Researcher: The target is a bacterial TDG/mug DNA glycosylase family protein.

Target sequence: MEARDEGMPVRGRTPRPSKEELEAARDKVVPDLVAEGLDVLFCGINPGLISGSLGHHFANPGTRFWPALHGSGLTPRRVWPDEEDLLLSLGLGITNVVARTTAQADELSREEITRGGQELRRKVLRWRPRWLAVLGITAYRDAFGEPKAKVGPQAATVGSTRVWLLPNPSGRNAHWQQGELTEEFARFRRAAGIPDRSAGTR

Starting nanobody: QVQLQESGGGLVQAGGSLRLSCKASGILSRYVVYTWYRQAPGKERELVALITNNGITKTVDSVKGRFTISRDNVQNTVYLEMNNLKPEDTAVYYCNAKDVVLAAEYWGQGTQVTVSS

The predicted pose of the binder on its target:
């Protein structure tokens, strides 16, 4: 039996793929982190090359997703991409609108995003999370056919699942700084009735 | 010190059943993922099934419908019920616990499962 002494996530833990590995990652699929009984199913647009290469969601070091989860109280500490299965113990899952890996999301046609929205709906009806939290205003508008949708709760549901729209947590999202993004995640956490887990153990 | 102790492995004929147990001792937080892994000779270790403290389970397709993971919260024991066993299920099965709050991972020593044809 072996105990791991490296429990403090002070720095990035994901090794950088080589240029060749990144090129080979195109069209790969990162398996969904899904199960019955989830409180929240987070939904990104599609995997980027680093995520596709490593087989982990949100593995790009520049993403704000993991810090936003921690800073908003959705996770009790910073969780790293290679330990994403731990999210299930918190009632959290991850999927994407489109499963295939690309270098940039704008390589996806509107038609592909629309078909992805249809497939996403089928996934949500299968797993029935309490909330679907879509990460990206433009992607939500395209995938759900809601051209005027804004951040926050959406009137439409998917079966019994309620829908919340959050800003894209990509580090390239110039409209949202880390603190603003974290506050939107916290607003969502409170609306979803999830306790602030970052208050530590007691 | 958290310790994981597996038991219940052995030799069984194809079509048979076994129940593996993993008893966890020591202090774990409320947010833990328990996983059964297996490793066949010459192959990489692979996830078989997991269960969280809050009862969420996940099972890989290759054993879906044949293997069931469950947990006894009082005894702090995780079970893997294996039915309709096939020779390709032959492997060392490892219990794993990952504690989200403590950022710690623990492994059992493994238990051998051998399925004869």

Modeller: All the structures and binding outcomes here come from computation, not from measurement.

Researcher: Numbering the nanobody sequentially, what happens with Y31P in CDR1 plus T52V and T57I in CDR2?

Modeller: Predicted affinity decreases sharply. In the starting binder, Tyr31 packs against target Ser89 and Leu90, Thr52 against target Leu88 and Ser89, and Thr57 grazes target Ala35. The new design has no reliable pose, and no single change can be blamed.

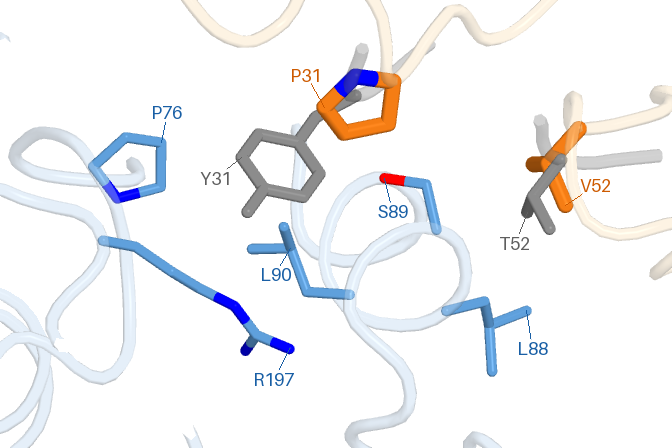
Y31P and T52V near target Leu88, Ser89 and Leu90, with old side chains gray, new ones orange and target residues blue. Here and below, any dashes link polar atoms that lie close in one sampled model; the discussion ignores those that don't recur across predictions.

Researcher: And Y31Q alone?

Modeller: It is computed to be strongly unfavorable, again without a dependable pose. Glutamine probably cannot replace the broad aromatic surface that binder Tyr31 lays against target Ser89 and Leu90.

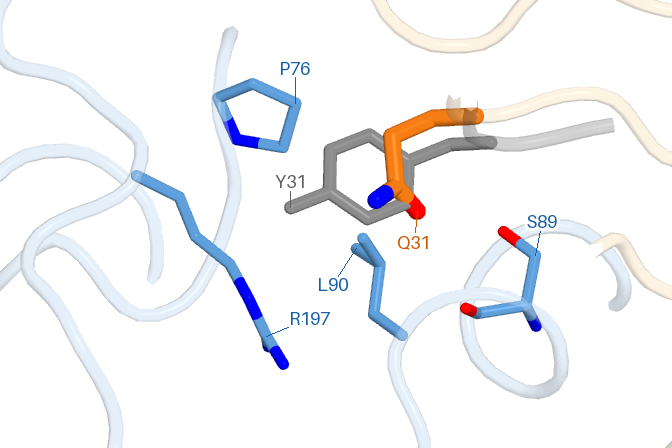
Y31Q with target Pro76, Ser89 and Leu90.

Researcher: What about Y31S with K98N and E105N in CDR3?

Modeller: Predicted affinity decreases greatly, and the binder cannot be placed with confidence. Besides Tyr31, it gives up Lys98, which rests on target Leu86, and Glu105, which forms a salt bridge with target Arg4. Their separate costs are unknown.

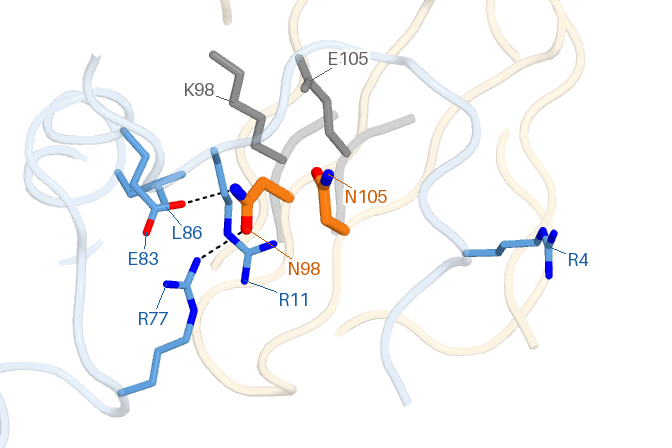
E105N and K98N with target Arg4 and Leu86.

Researcher: How does T57K fare?

Modeller: Predicted affinity increases, so this becomes the parent sequence. Binder Lys57 only brushes target Ala35, as threonine does, while neighboring Ile56 gains packing against target Gly37. CDR2 may settle better against that loop, but the lysine's own contacts don't explain the gain.

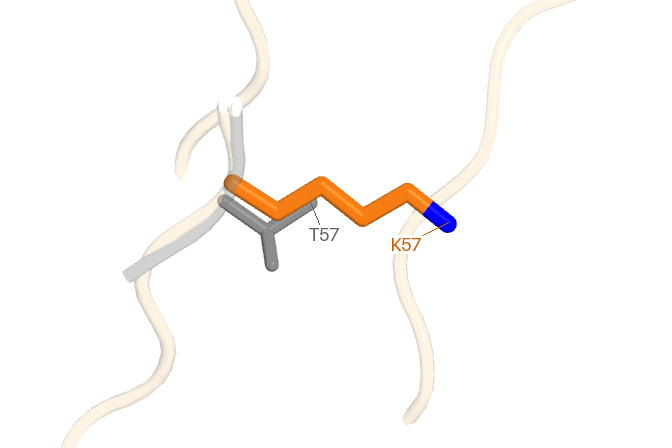
T57K, with no target residue close enough to draw.

Researcher: Suppose we add T52F, I56Y and K58R in CDR2.

Modeller: That combination is computed to be highly unfavorable and yields no trustworthy pose. In the parent sequence, binder Thr52, Ile56 and Lys58 all lie against target Leu88, with Ile56 also reaching Gly37 and Leu38. Larger side chains at all three may crowd this patch.

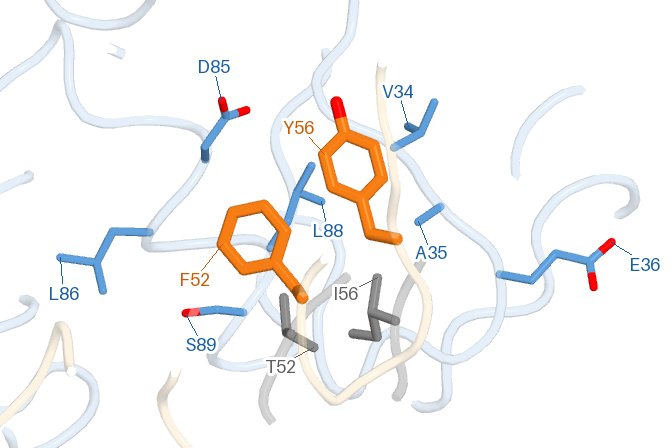
I56Y and T52F with target Glu36, Leu88 and Ser89.

Researcher: What do S29E, Y31M and E105Y do?

Modeller: They bring a large decrease in predicted affinity. Binder Met31 touches target Pro76 and Leu90 but lacks the tyrosine's contacts with Ser89 and Arg197, and binder Ile56 leaves target Gly37. Binder Tyr105 packs on target Met8, where glutamate only skims Arg4, and position 29 makes no lasting contact either way. Losing the ring at 31 is a plausible cause, though it is not isolated here.

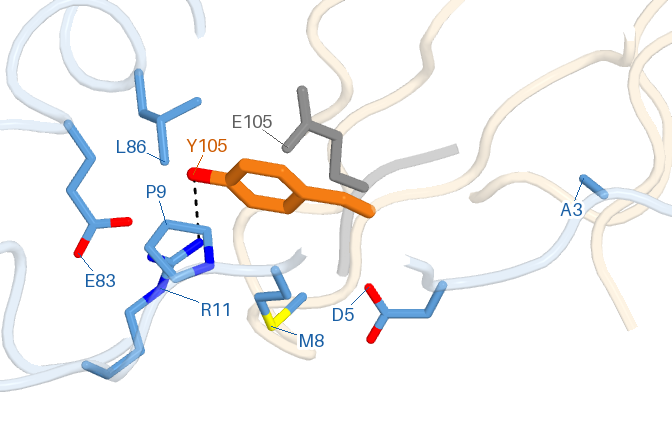
E105Y with target Ala3, Met8 and Pro9.

Researcher: And I56R, V100L and E105D?

Modeller: Predicted affinity decreases, despite several new contacts. Binder Arg56 hydrogen-bonds to the backbone of target Gly37, forms a salt bridge with Asp39 and touches Gly91, but gives up isoleucine's packing on Leu38 and Leu88. Binder Leu100 adds target Leu90, while Asp105 holds no steady contact. Binder Val101 and Ala103 also lose target Pro76 and Arg77, respectively. Polar contacts must repay the cost of shedding water, so they may not offset the lost packing.

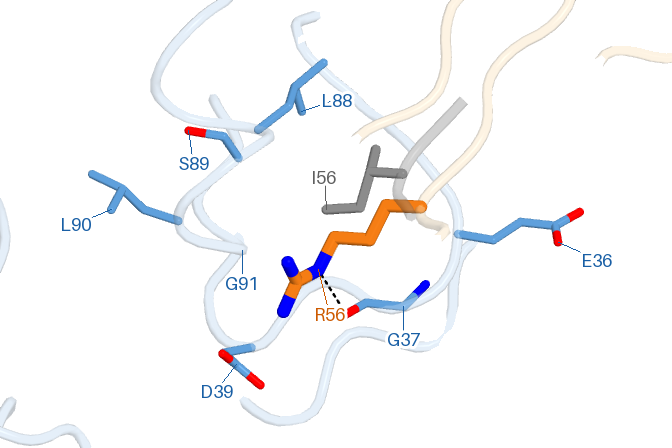
I56R with target Gly37, Asp39 and Gly91.

Researcher: What does V100L do by itself?

Modeller: It is computed to be favorable and joins T57K in the parent sequence. Like valine, binder Leu100 packs on target Pro76 and Leu86 and makes a backbone hydrogen bond to Arg77. It also reaches target Leu90, which probably fills this hydrophobic patch better, even though binder Ala103 loses target Arg77. The preceding decrease therefore seems to involve I56R, E105D or both.

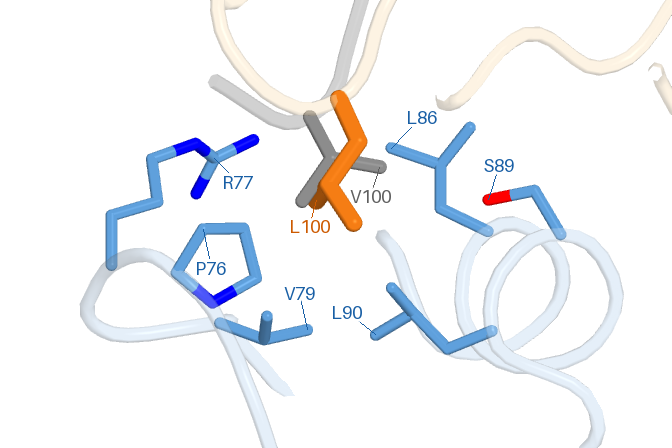
V100L with target Pro76, Arg77, Leu86 and Leu90.

Researcher: How about Y31H, L100G and L102D?

Modeller: Predicted affinity decreases steeply, and the pose shifts. Binder Gly100 keeps the backbone bond to target Arg77 but has no side chain to cover Pro76, Leu86 and Leu90. Binder His31 hydrogen-bonds to the backbone of target Ser89 and still touches Leu90, while binder Asp102, replacing a leucine with no steady contact, grazes target Arg77. New contacts elsewhere apparently fail to compensate for the uncovered hydrophobic patch.

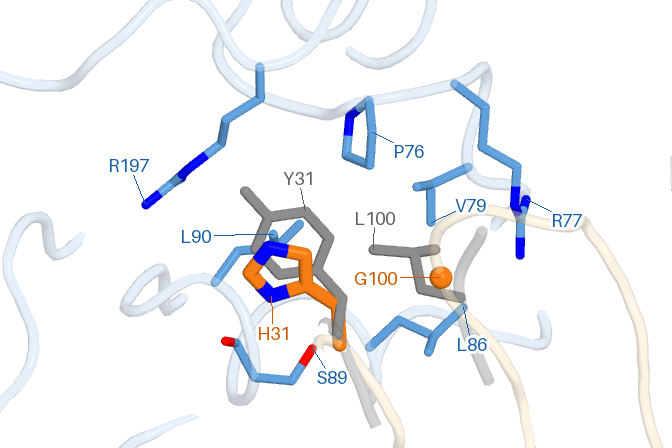
L100G and Y31H with target Pro76, Leu86, Ser89 and Leu90.

Researcher: And Y31L?

Modeller: The change is computed to be very unfavorable. The binder shifts, and Leu31 makes no lasting contact, although binder Val32 now meets target Ser89 and binder Leu50 meets target Asp85. Since glutamine also fares badly, tyrosine's size and flat shape seem to matter beyond simple hydrophobicity.

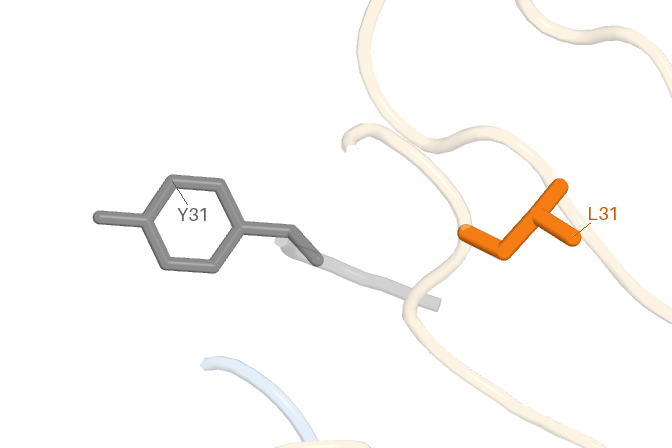
Y31L, with the old binder laid onto the new pose and no target residue close enough to draw.

Researcher: What happens with L100Y?

Modeller: Predicted affinity decreases heavily, with no credible pose. The space among target Pro76, Leu86 and Leu90 accepts valine and favors leucine, so a rigid ring with a hydroxyl may be too bulky or too polar there.

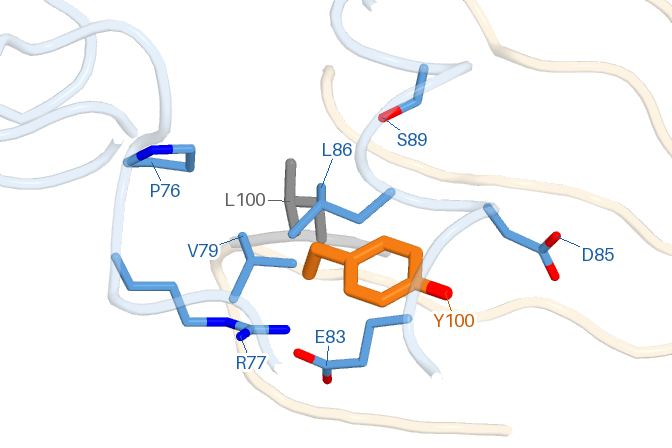
L100Y with target Pro76, Arg77 and Leu86.

Researcher: What about K57F, V101I and L102A?

Modeller: Predicted affinity increases, and all three enter the parent sequence. Where lysine only brushes target Ala35, binder Phe57 packs on target Glu36 and shares a backbone-to-backbone hydrogen bond with it. Binder Ile101 keeps valine's contact with target Pro76, and position 102 remains without a steady partner. Binder Val33, Ile56 and Lys58 gain target Ser89, Gly91 and Trp127, respectively. Closer seating of CDR2 could explain the gain, but no change is isolated.

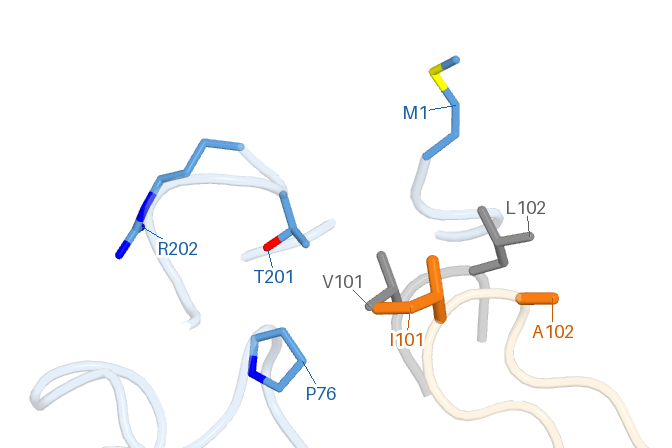
V101I and L102A with target Pro76 and Thr201.

Researcher: And I56R with I101L and A103G?

Modeller: This set is computed to be strongly unfavorable, and its pose is uncertain. In the parent sequence, binder Ile56 lies against target Gly37, Leu38 and Gly91, Ile101 against target Pro76, and Ala103 just reaches target Arg77. Both designs containing Arg56 lose ground, which hints that isoleucine suits the site better, though both carry other changes.

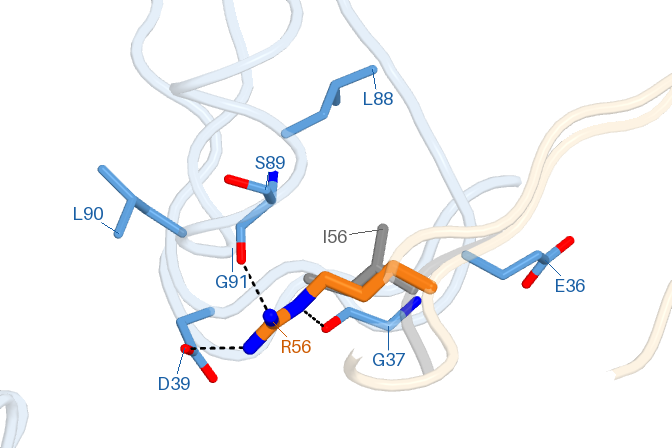
I56R with target Gly37, Asp39 and Gly91.

Researcher: How do F57K, K58A and I101R fare?

Modeller: Predicted affinity decreases greatly as the binder moves to a different pose. Its Lys57 bonds through the backbone to target Arg77 instead of Glu36. Binder Ala58 loses target Ala35 and Trp127 and only skims the Pro76 region, while binder Arg101 has no steady contact. Binder Tyr31 also leaves target Ser89, and Ile56 leaves target Gly91. Disturbing CDR2 and CDR3 together probably undoes the fit.

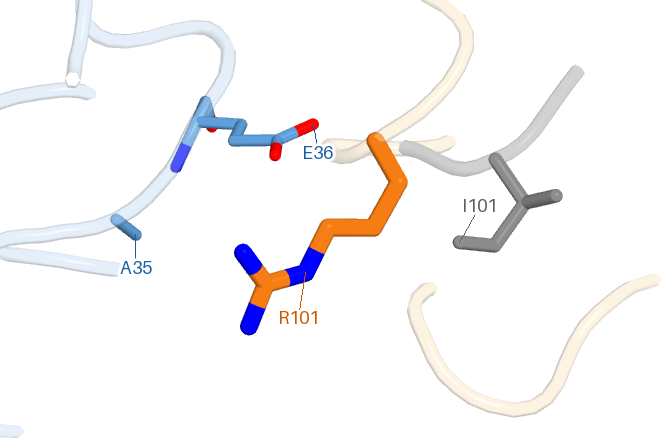
I101R near target Ala35 and Glu36, with the old binder laid onto the new pose.

Researcher: What about F57R, K58N and E105K?

Modeller: Together they are computed to be unfavorable. Binder Arg57 only grazes target Ala35 and Glu36, losing phenylalanine's packing and backbone bond and forming no salt bridge. Binder Asn58 keeps target Trp127 and trades Ala35 for a hydrogen bond to the backbone of Val34. Position 105 has no stable contact before or after. The looser hold on Glu36 is a likely contributor.

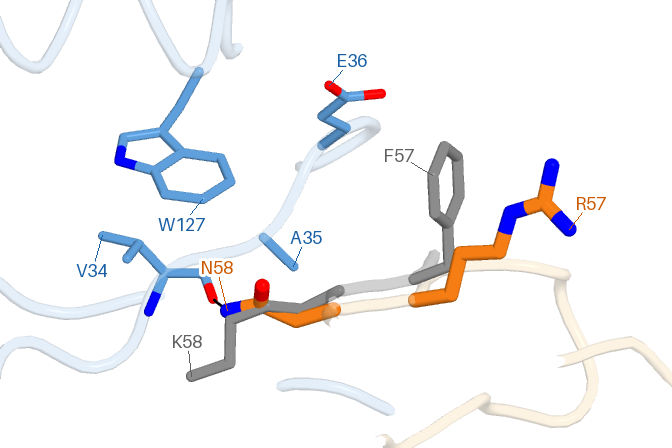
K58N and F57R with target Val34, Ala35, Glu36 and Trp127.

Researcher: And L50G in CDR2?

Modeller: Predicted affinity decreases sharply, and no reliable pose remains. Binder Leu50 packs against target Leu88. Glycine removes that hydrophobic surface and may also make the strand too flexible.

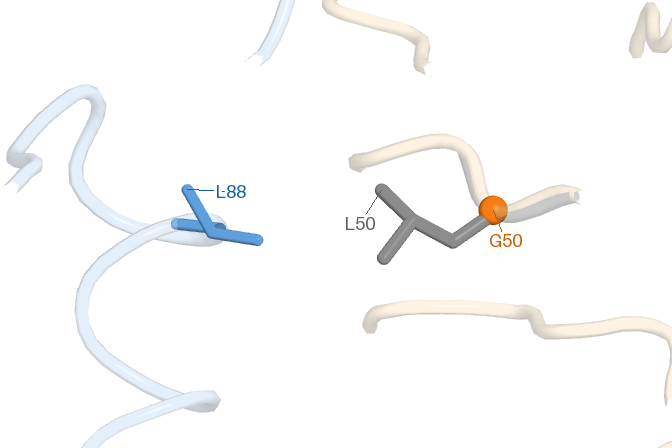
L50G with target Leu88, the variant laid onto the earlier design's pose.

Researcher: Which design is best overall?

Modeller: The one carrying T57F, V100L, V101I and L102A relative to the start. Its predicted affinity is far higher, and its interface is modelled with confidence.

Final sequence: QVQLQESGGGLVQAGGSLRLSCKASGILSRYVVYTWYRQAPGKERELVALITNNGIFKTVDSVKGRFTISRDNVQNTVYLEMNNLKPEDTAVYYCNAKDLIAAAEYWGQGTQVTVSS

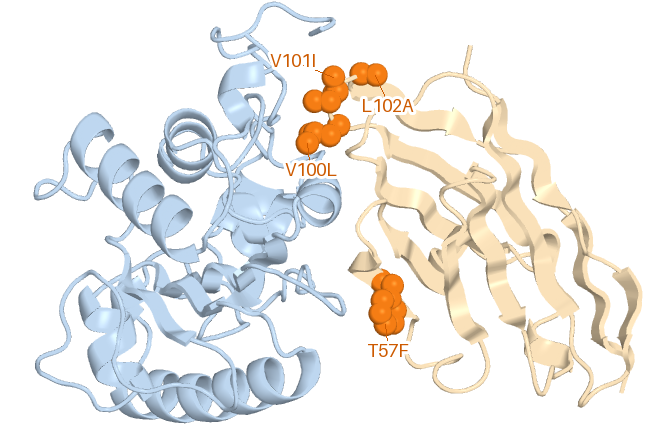
The whole final complex, with the target pale blue, the binder pale orange and side chains that differ from the start as orange spheres.

Researcher: So what does this target want from a binder?

Modeller: The predictions favor close packing around the target's helical stretch from Asp85 to Leu90 and the loops beside it. Single changes give the firmest evidence: the binder does best with tyrosine at 31 against target Ser89 and Leu90, leucine at 50 against Leu88, and leucine at 100 among Pro76, Leu86 and Leu90.

With less certainty, they favor compact Thr52 and hydrophobic Ile56 in CDR2, with Phe57 along target Glu36 and Lys58 against target Trp127. In CDR3, binder Ile101 covers target Pro76, and binder Lys98 forms a salt bridge with target Asp85. Binder positions 29, 102 and 105 offer little steady contact.

They argue against replacing binder Tyr31, stripping the side chain from 50, or putting tyrosine at 100. Combined changes also caution against glycine at 100, crowding CDR2, and trading hydrophobic packing for charged contacts.